Engineer: The target is a resolvase HTH domain-containing protein from Bacteroidota.

Target sequence: MDFKKIHIGSLIQKRVAESGIEISRICNFMKCSEEEINGIYRSEAIGTNELLKWSKLLEYDFFRIYTQHMILYSPPSSQKKDSKKKTELPLFRKNIYSREMIDFIRELISTGAKTKAEVIKRYGIPKTTLYKWLSKHENT

Starting minibinder: DDDELERLFILIGDILDFLTRRFERARKAGGEASREEIRELRERMKFLQGLKDAVEDEIFERRRERYERRRRRAQ

The predicted pose of the binder on its target:
Amino acid sequence: MDFKKIHIGSLIQKRVAESGIEISRICNFMKCSEEEINGIYRSEAIGTNELLKWSKLLEYDFFRIYTQHMILYSPPSSQKKDSKKKTELPLFRKNIYSREMIDFIRELISTGAKTKAEVIKRYGIPKTTLYKWLSKHENT
Amino acid sequence: DDDELERLFILIGDILDFLTRRFERARKAGGEASREEIRELRERMKFLQGLKDAVEDEIFERRRERYERRRRRAQ
């Protein structure tokens, strides 16, 4: 997989072929002619609102192709993050751990399969982060 | 950093092992209610496998870059 250059149109075309979806259904959902769909297949990039529509239609999360890319290039957790404080955009914390990963780790500890020390050592999870996950269970 | 990627690779691998065992158990049970569970597990496993492959590729790419730097310095 080439993370430096993603040709989204070709990936959509591949998923269409794999799904066996009828061209008439694609045209109706996307509100596009068949000619316009073929043009999309040749595009290296499309608008994010259109990518959302394709993801829904083909039941495939095309955004994950881009977001897995970001995980690989995220700065280490030890990096300072405080030069500019105010933003008008939604605030997101750096989070490389999905809810599924967190739940798996909590289950390992609750069942006794691994100790907290073993989890920290094997997966490299900061101690404070791990304890936060374990205590947050009550605030679901 | 390289250590973070390797630790993430291990975590994803352990989760995939866990899901694989659940998938096999659900398949062998063969109940009508397990059909949806099997579908859900396949989608989760497919996503995590793709992520694991991407992490592995990045690890190999970083190792290749280090090897090439050493080779140039040895000239």
């Amino acid at each position: 997989m080439d993370f430096k250059k993603i040709h989204i149109g070709s990936l959509i075309q591949k998923r269409v072929a794999e799904s066996g979806i009828e061209i008439s259904r694609i045209c109706n959902f996307m509100k596009c002619s068949e000619e316009e769909i073929n043009g999309i297949y040749r595009s290296e990039a499309i608008g994010t609102n259109e990518l959302l529509k394709w993801s829904k239609l083909l039941e495939y999360d095309f955004f994950r192709i881009y977001t897995q890319h970001m995980i690989l290039y995220s700065p280490p957790s030890s990096q300072k993050k405080d030069s500019k404080k105010k933003t008008e955009l939604p605030l997101f914390r750096k989070n490389i751990y999905s809810r599924e990963m967190i739940d798996f780790i909590r289950e390992l500890i609750s069942t006794g399969a691994k100790t907290k020390a073993e989890v920290i050592k094997r997966y490299g999870i900061p101690k404070t982060t791990l304890y936060k996950w374990l205590s947050k269970h009550e605030n679901t | 950093d390289d250590d973070e990627l390797e630790r993430l690779f291990i975590l994803i691998g352990d989760i995939l092992d866990f899901l694989t065992r659940r998938f096999e158990r659900a398949r062998k049970a063969g109940g009508e209610a397990s059909r949806e569970e099997i579908r859900e597990l396949r989608e989760r496993m497919k996503f995590l496998q793709g992520l694991k492959d991407a992490v592995e590729d990045e690890i190999f790419e970083r190792r290749r870059e280090r090897y090439e730097r050493r080779r140039r310095r040895a000239q």

Analyst: All the structures and binding effects discussed here are computed, not measured.

Engineer: The first step is L8M+I10H+F47Y. In the binder's first helix, Leu8 rests on target Ile71 and Met101, and Ile10 on target Arg122 and Tyr123. Phe47, in its second helix, has no steady partner. What happens?

Analyst: Predicted binding is greatly reduced, and the binder has no reliable placement. Disturbing both aliphatic contacts may be costly, but the three changes cannot be separated.

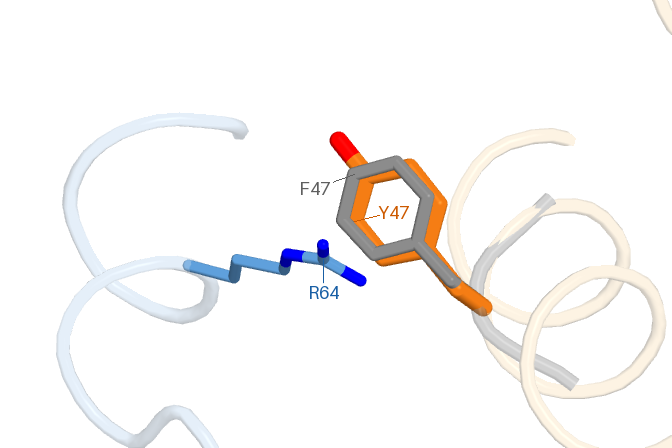
F47Y overlaid on the earlier pose near target Arg64, with the old side chain gray, the new one orange and target residues blue, as in every close-up. Here and below, any dashes link polar atoms that lie close in one sampled model; some don't hold up in repeat predictions, and the text doesn't count them.

Engineer: What about L8W alone, at that contact with target Ile71 and Met101?

Analyst: The modelled interaction gets weaker, and the pose becomes uncertain. Tryptophan is hydrophobic too, but its rigid rings probably fit poorly in a space that suits leucine.

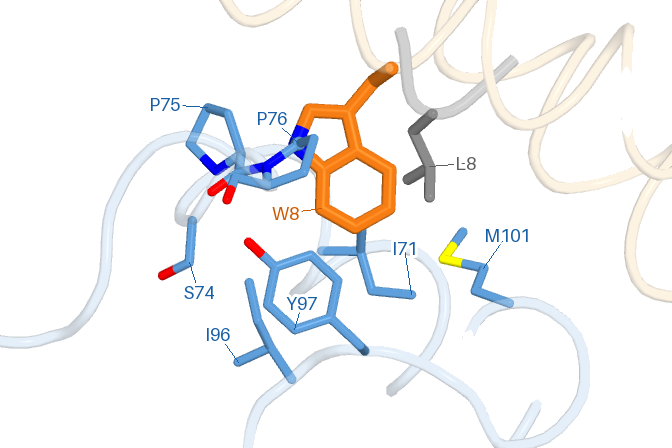
L8W with target Ile71, Ile96, Tyr97 and Met101.

Engineer: Next is R44H. Arg44, in the second helix, lies against target Glu100 and forms a salt bridge with it.

Analyst: This is expected to reduce affinity. No dependable pose emerges, but histidine is shorter and mostly uncharged, so it likely cannot maintain the bridge.

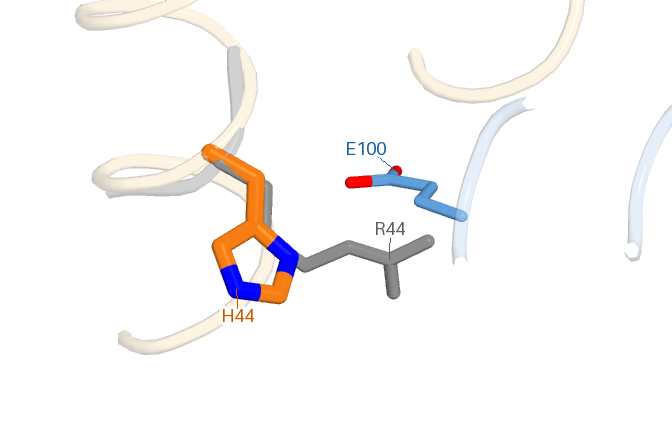
R44H overlaid on the earlier pose beside target Glu100.

Engineer: And L8T, putting a smaller residue against target Ile71 and Met101?

Analyst: Predicted binding is reduced, with no clear placement. Threonine is short and polar, and probably covers this greasy patch poorly. With tryptophan also losing, both size and character seem to matter.

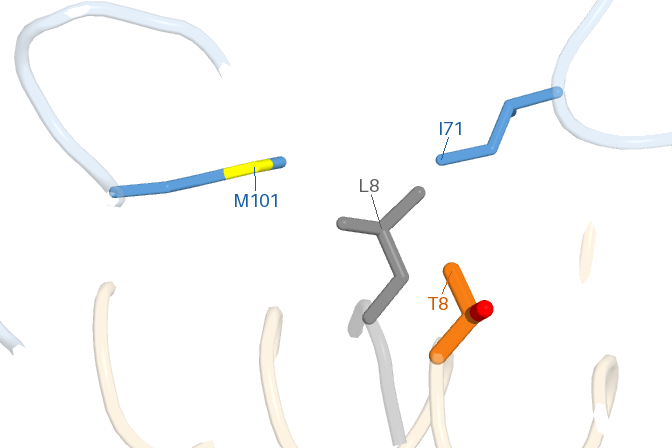
L8T with target Ile71 and Met101.

Engineer: Now D14P+A54V+E58K. Asp14 touches target Phe104, forms a salt bridge with Arg122, and both contacts and hydrogen-bonds to Tyr123. In the second helix, Ala54 meets target Phe3 and Glu58 meets Leu72.

Analyst: The modelled interaction gets much weaker and the pose is unresolved. Proline removes the carboxylate and can kink the first helix, making it a plausible cause, though the other changes may contribute.

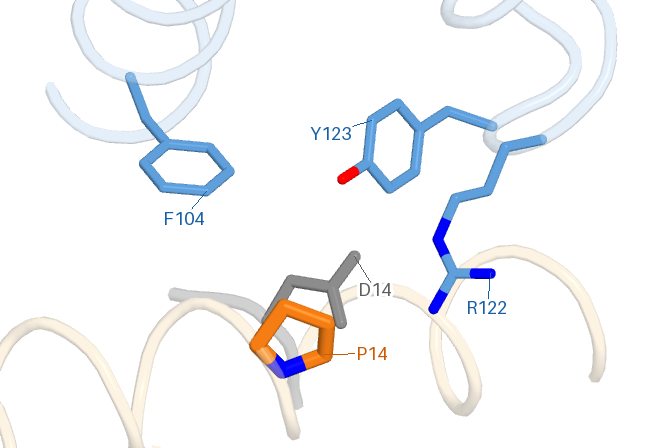
D14P overlaid on the earlier pose with target Phe104, Arg122 and Tyr123.

Engineer: How does D1E+L11K+E61Y fare? Asp1, at the binder's tip, grazes target Pro76. Leu11 sits among target Tyr97, Met101, Phe104, Ile105 and Tyr123, while Glu61 has no regular contact.

Analyst: Predicted binding falls sharply, leaving no trustworthy pose. Burying lysine's charge in a hydrophobic pocket could explain it, but this step does not isolate that change.

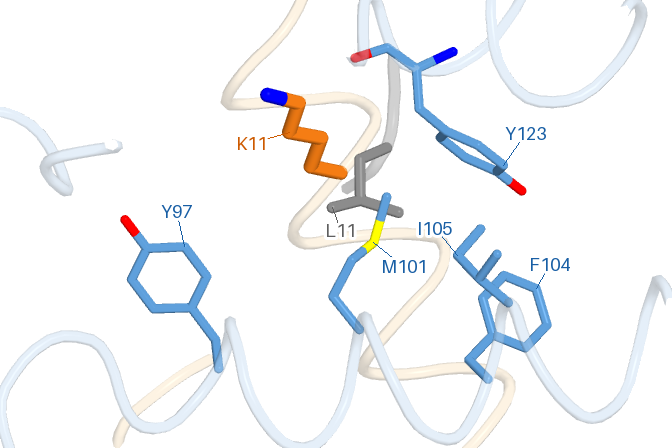
L11K with target Tyr97, Met101, Phe104, Ile105 and Tyr123.

Engineer: Then L11Y+F18L+R39A. Leu11 occupies that pocket, Phe18 leans on target Phe104, and Arg39 has no lasting partner.

Analyst: These are expected to reduce affinity greatly, and the placement is uncertain. Tyrosine may crowd the pocket, while leucine at 18 gives up an aromatic contact. Either could matter.

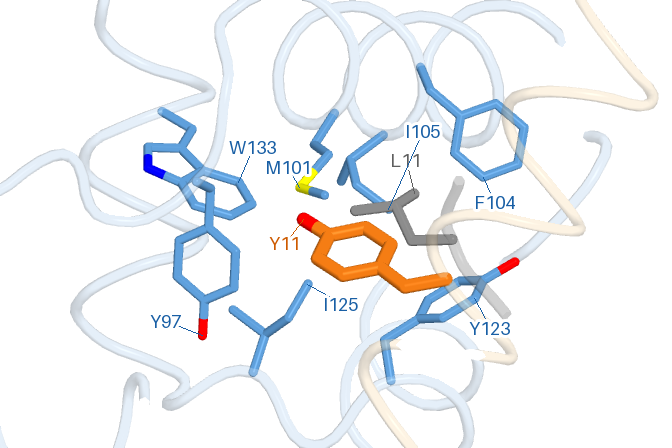
L11Y with target Tyr97, Met101, Phe104, Ile105 and Tyr123.

Engineer: What of I10Q+F47W? Ile10 lies along target Arg122 and Tyr123, and Phe47 makes no consistent contact.

Analyst: The modelled interaction gets weaker, without a settled pose. Glutamine may cover the tyrosine ring less well, or the tryptophan may be awkward to accommodate.

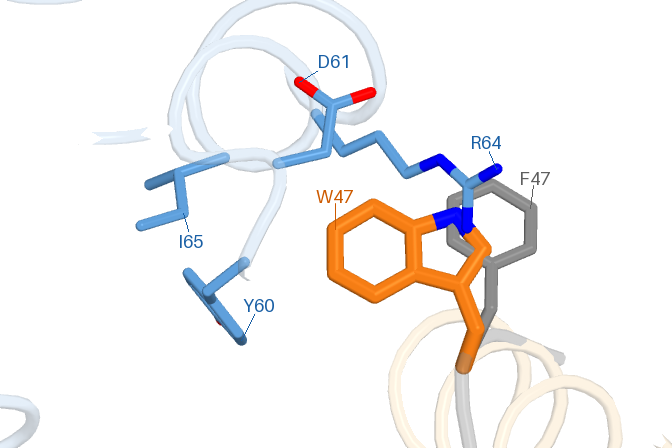
F47W overlaid on the earlier pose near target Tyr60, Asp61, Arg64 and Ile65.

Engineer: Next comes L19M+L51T+E61Y. Leu19 brushes target Glu100, Leu51 lightly touches Gln68, Ile71 and Met101, and Glu61 has no steady partner.

Analyst: Predicted binding is essentially unchanged, so the starting design remains the reference. Thr51 only skims target Gln68, and neither Met19 nor Tyr61 holds a contact. The lost contacts were faint, which probably explains the tolerance.

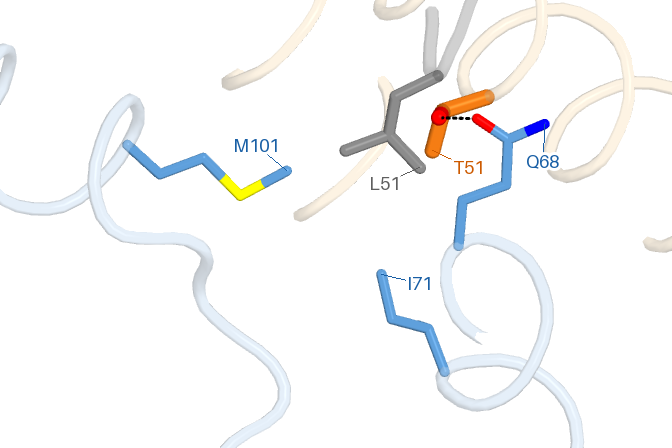
L51T with target Gln68, Ile71 and Met101.

Engineer: What does L11K do by itself, in the pocket around target Met101 and Phe104?

Analyst: It is expected to reduce affinity severely, and no reliable pose remains. This change alone is enough for a large loss, likely because the pocket offers little to offset a buried charge.

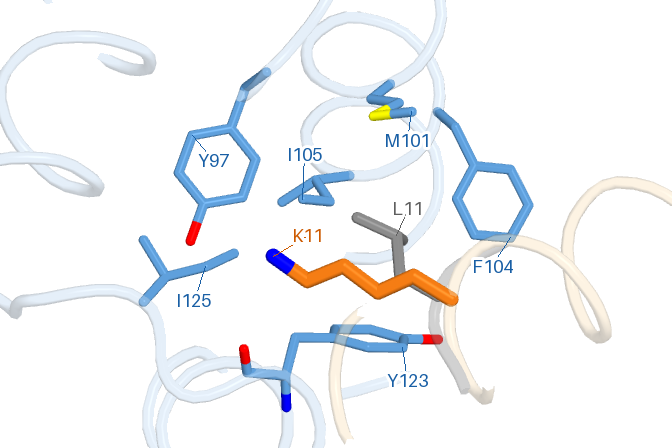
L11K overlaid on the earlier pose with target Tyr97, Met101, Phe104, Ile105 and Tyr123.

Engineer: Now I12A+V55A. Ile12 presses on target Met101, and Val55 on target Leu72.

Analyst: Predicted binding is improved, and this becomes the reference. Both alanines only graze those partners, but binder Leu5 and Leu51 now pack against target Leu72, and Arg7 hydrogen-bonds to the backbone of target Gly124. Less bulk may let the helices settle better, though neither change can take sole credit.

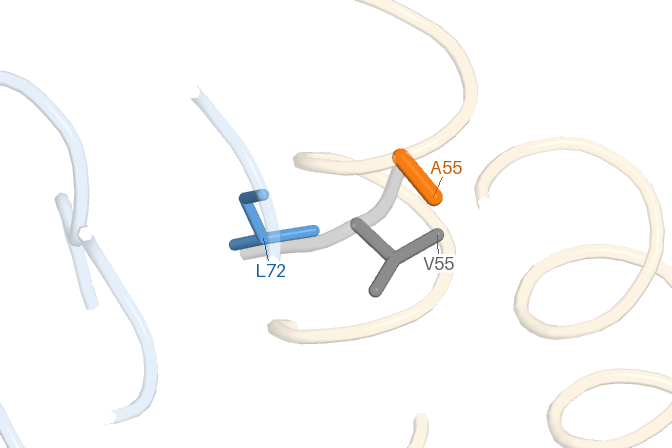
V55A beside target Leu72.

Engineer: On that reference, what about I15T? Ile15 contacts target Met101 and Phe104.

Analyst: The modelled interaction gets stronger, so Thr15 is carried forward. It keeps both contacts and adds target Glu100. Binder Leu19 and Arg44 also gain packing on Glu100, and Phe18 reaches target Glu107, although the new Leu5 contact and Arg7 hydrogen bond are lost. A smaller, partly polar residue probably suits this boundary between hydrophobic and acidic surface.

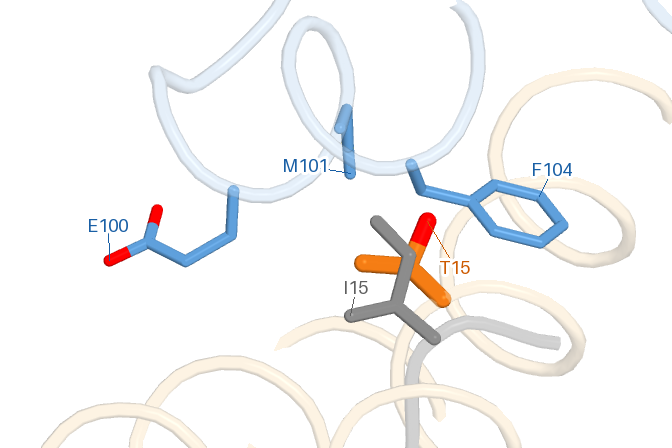
I15T with target Glu100, Met101 and Phe104.

Engineer: Next is F18W. Phe18 currently rests on target Phe104 and Glu107.

Analyst: Predicted binding stays about level, and the reference stands. Trp18 keeps both partners, adds target Asp103 and hydrogen-bonds to Glu107, as its ring NH allows. Binder Phe47 gains target Ser98, and Leu48 gains Glu100. The contacts do not explain why no benefit follows.

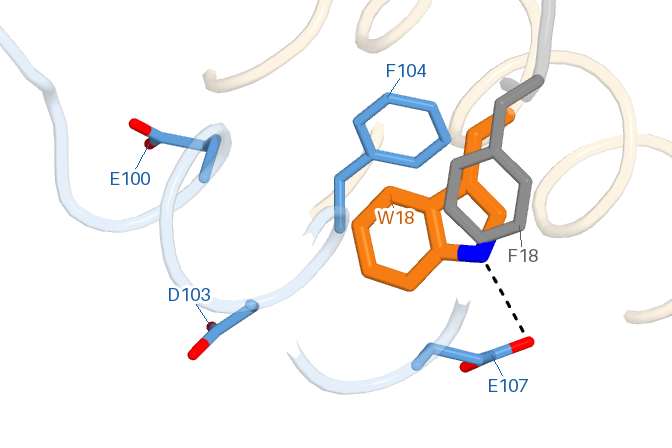
F18W with target Glu100, Asp103, Phe104 and Glu107.

Engineer: And F18W+L48M+E68A? Phe18 has those same partners, Leu48 skims target Ser98, Glu100 and Met101, and binder Glu68 has no stable contact.

Analyst: No clear shift in affinity is expected, so none is kept. Trp18 repeats its contacts, Met48 settles on target Glu100 and Met101, and Ala68 stays unengaged. Binder Arg44 gains a salt bridge to target Asp103, and Phe47 meets Gln68. Again, extra contacts bring no evident advantage.

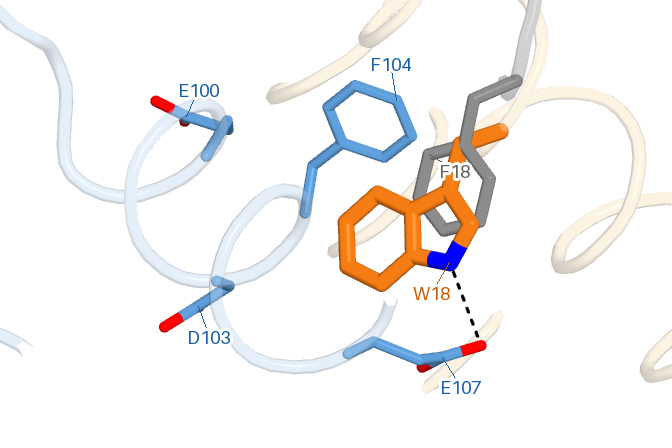
F18W, from the combined change, with target Glu100, Asp103, Phe104 and Glu107.

Engineer: What about R7L+L8N+F47I? In the reference, Arg7 lies on target Tyr123 and Gly124, Leu8 on Met101, and Phe47 on Phe3.

Analyst: The modelled interaction gets weaker, and the binder shifts. Leu7 keeps only target Tyr123, Asn8 hydrogen-bonds to the backbone of Ile71, and Ile47 just brushes Gln68. Binder Ala54 gains target His69, but Arg44 comes near the like-charged target Arg99. Binder Glu58 loses its salt bridge to target Lys4 and its contact with Tyr73, and Arg62 loses its hydrogen bond to the target Leu72 backbone. Lost hydrophobic packing may underlie the shift.

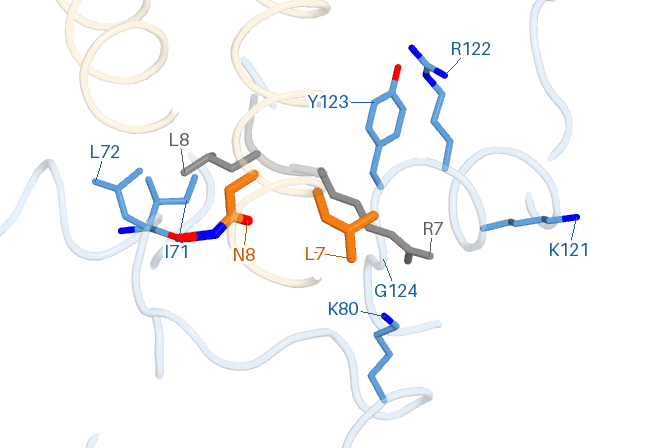
R7L+L8N with target Ile71, Leu72, Arg122, Tyr123 and Gly124.

Engineer: Then D1E+L11R+L51A. Asp1 grazes target Pro76, Leu11 fills its pocket, and Leu51 now sits against target Gln68 and Leu72.

Analyst: Predicted binding is greatly reduced, with no credible placement. Arginine probably meets the same difficulty as lysine in the pocket, and trimming Leu51 may add to the loss.

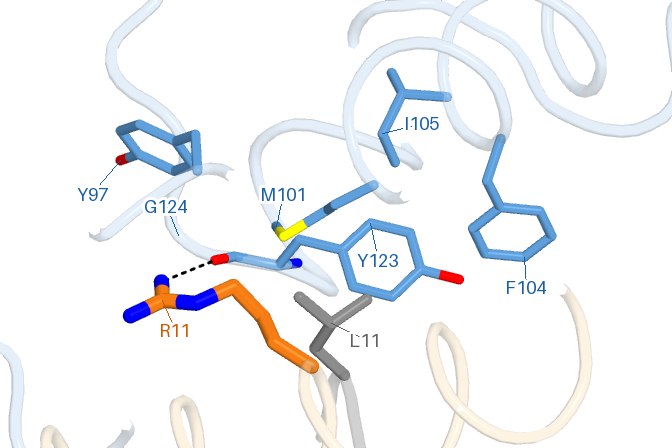
L11R with target Tyr97, Met101, Phe104, Ile105 and Tyr123.

Engineer: How about F18W+E43P+L48M? Phe18 touches target Phe104 and Glu107, Glu43 has no steady partner, and Leu48 skims target Ser98, Glu100 and Met101.

Analyst: This is expected to enhance affinity, and all three enter the reference. Trp18 again spans target Asp103, Phe104 and Glu107 with its hydrogen bond, Met48 covers Glu100 and Met101, and Phe47 gains Ser98 and Glu100. Pro43 makes no steady contact. Since Trp18 and Met48 gave no gain alongside E68A, proline might help by reshaping the second helix or removing a charge, but it is never tested alone.

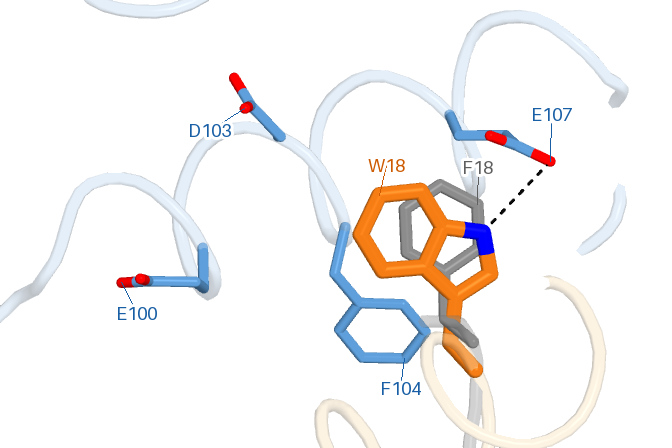
F18W, in the design containing Pro43, with target Glu100, Asp103, Phe104 and Glu107.

Engineer: Now G50D. Gly50, in the second helix, has no regular contact with the target.

Analyst: The modelled interaction gets stronger, making this the reference. Asp50 hydrogen-bonds to the backbone of target Met1. That bond is a likely contributor, and replacing flexible glycine may also steady the helix.

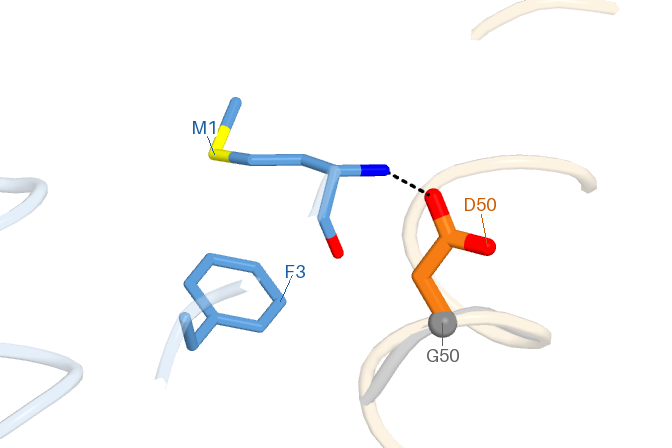
G50D with target Met1 and Phe3.

Engineer: What happens with L5I+F47Y+L51I? Leu5 touches target Leu72, Phe47 contacts Phe3, Ser98 and Glu100, and Leu51 meets Gln68 and Leu72.

Analyst: Predicted binding is about the same, so the reference stays. Ile5 keeps target Leu72, Tyr47 loses Ser98 but hydrogen-bonds to Gln68, and Ile51 trades Leu72 for Met101. Binder Arg44 loses its salt bridge to target Glu100, and Arg62 its bond to the Leu72 backbone. Gains and losses plausibly cancel.

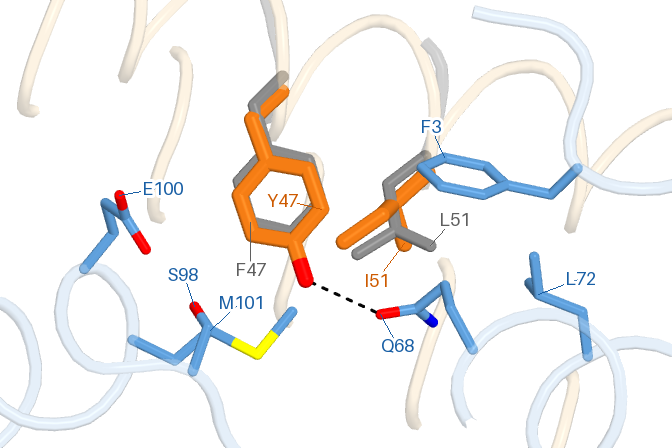
F47Y+L51I with target Phe3, Gln68, Leu72, Ser98, Glu100 and Met101.

Engineer: Which design is best overall?

Analyst: The one carrying I12A+I15T+F18W+E43P+L48M+G50D+V55A. Its predicted binding is far stronger than the starting design's, and its interface is modelled with confidence.

Final sequence: DDDELERLFILAGDTLDWLTRRFERARKAGGEASREEIRELRPRMKFMQDLKDAAEDEIFERRRERYERRRRRAQ

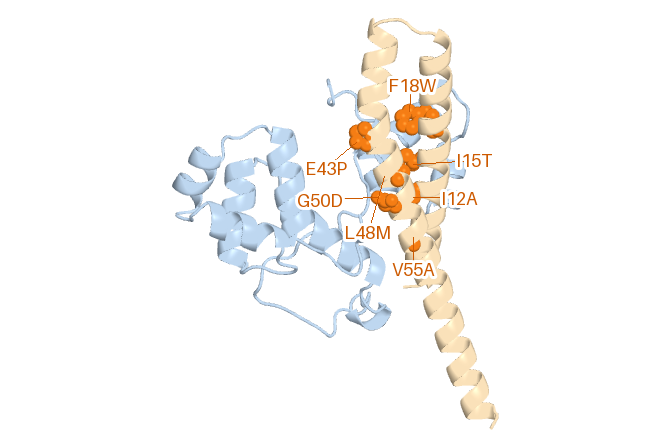
The final complex, with the target pale blue, the binder pale orange and side chains that differ from the start as orange spheres.

Engineer: So what does this target want from a binder?

Analyst: The predictions favor a hydrophobic anchor with polar contacts around it. Binder Leu11 fills the pocket of target Tyr97, Met101, Phe104, Ile105 and Tyr123, with Leu8 on Met101 nearby. Arg44 supplies a long positive side chain for target Glu100. Ile10 and Asp14 hold target Arg122 and Tyr123, though their changes were tested only in combinations.

Around that core, the predictions favor alanines at binder positions 12 and 55 together, a small, partly polar residue at 15, and aspartate at 50 for the target Met1 backbone. Trp18 and Met48 broaden the contact around target Glu100 to Glu107, but show a benefit only in company with Pro43.

They disfavor positive charge at binder position 11, bulky or small polar replacements for Leu8, histidine at 44, and probably proline at 14. Extra contacts alone do not ensure stronger predicted binding.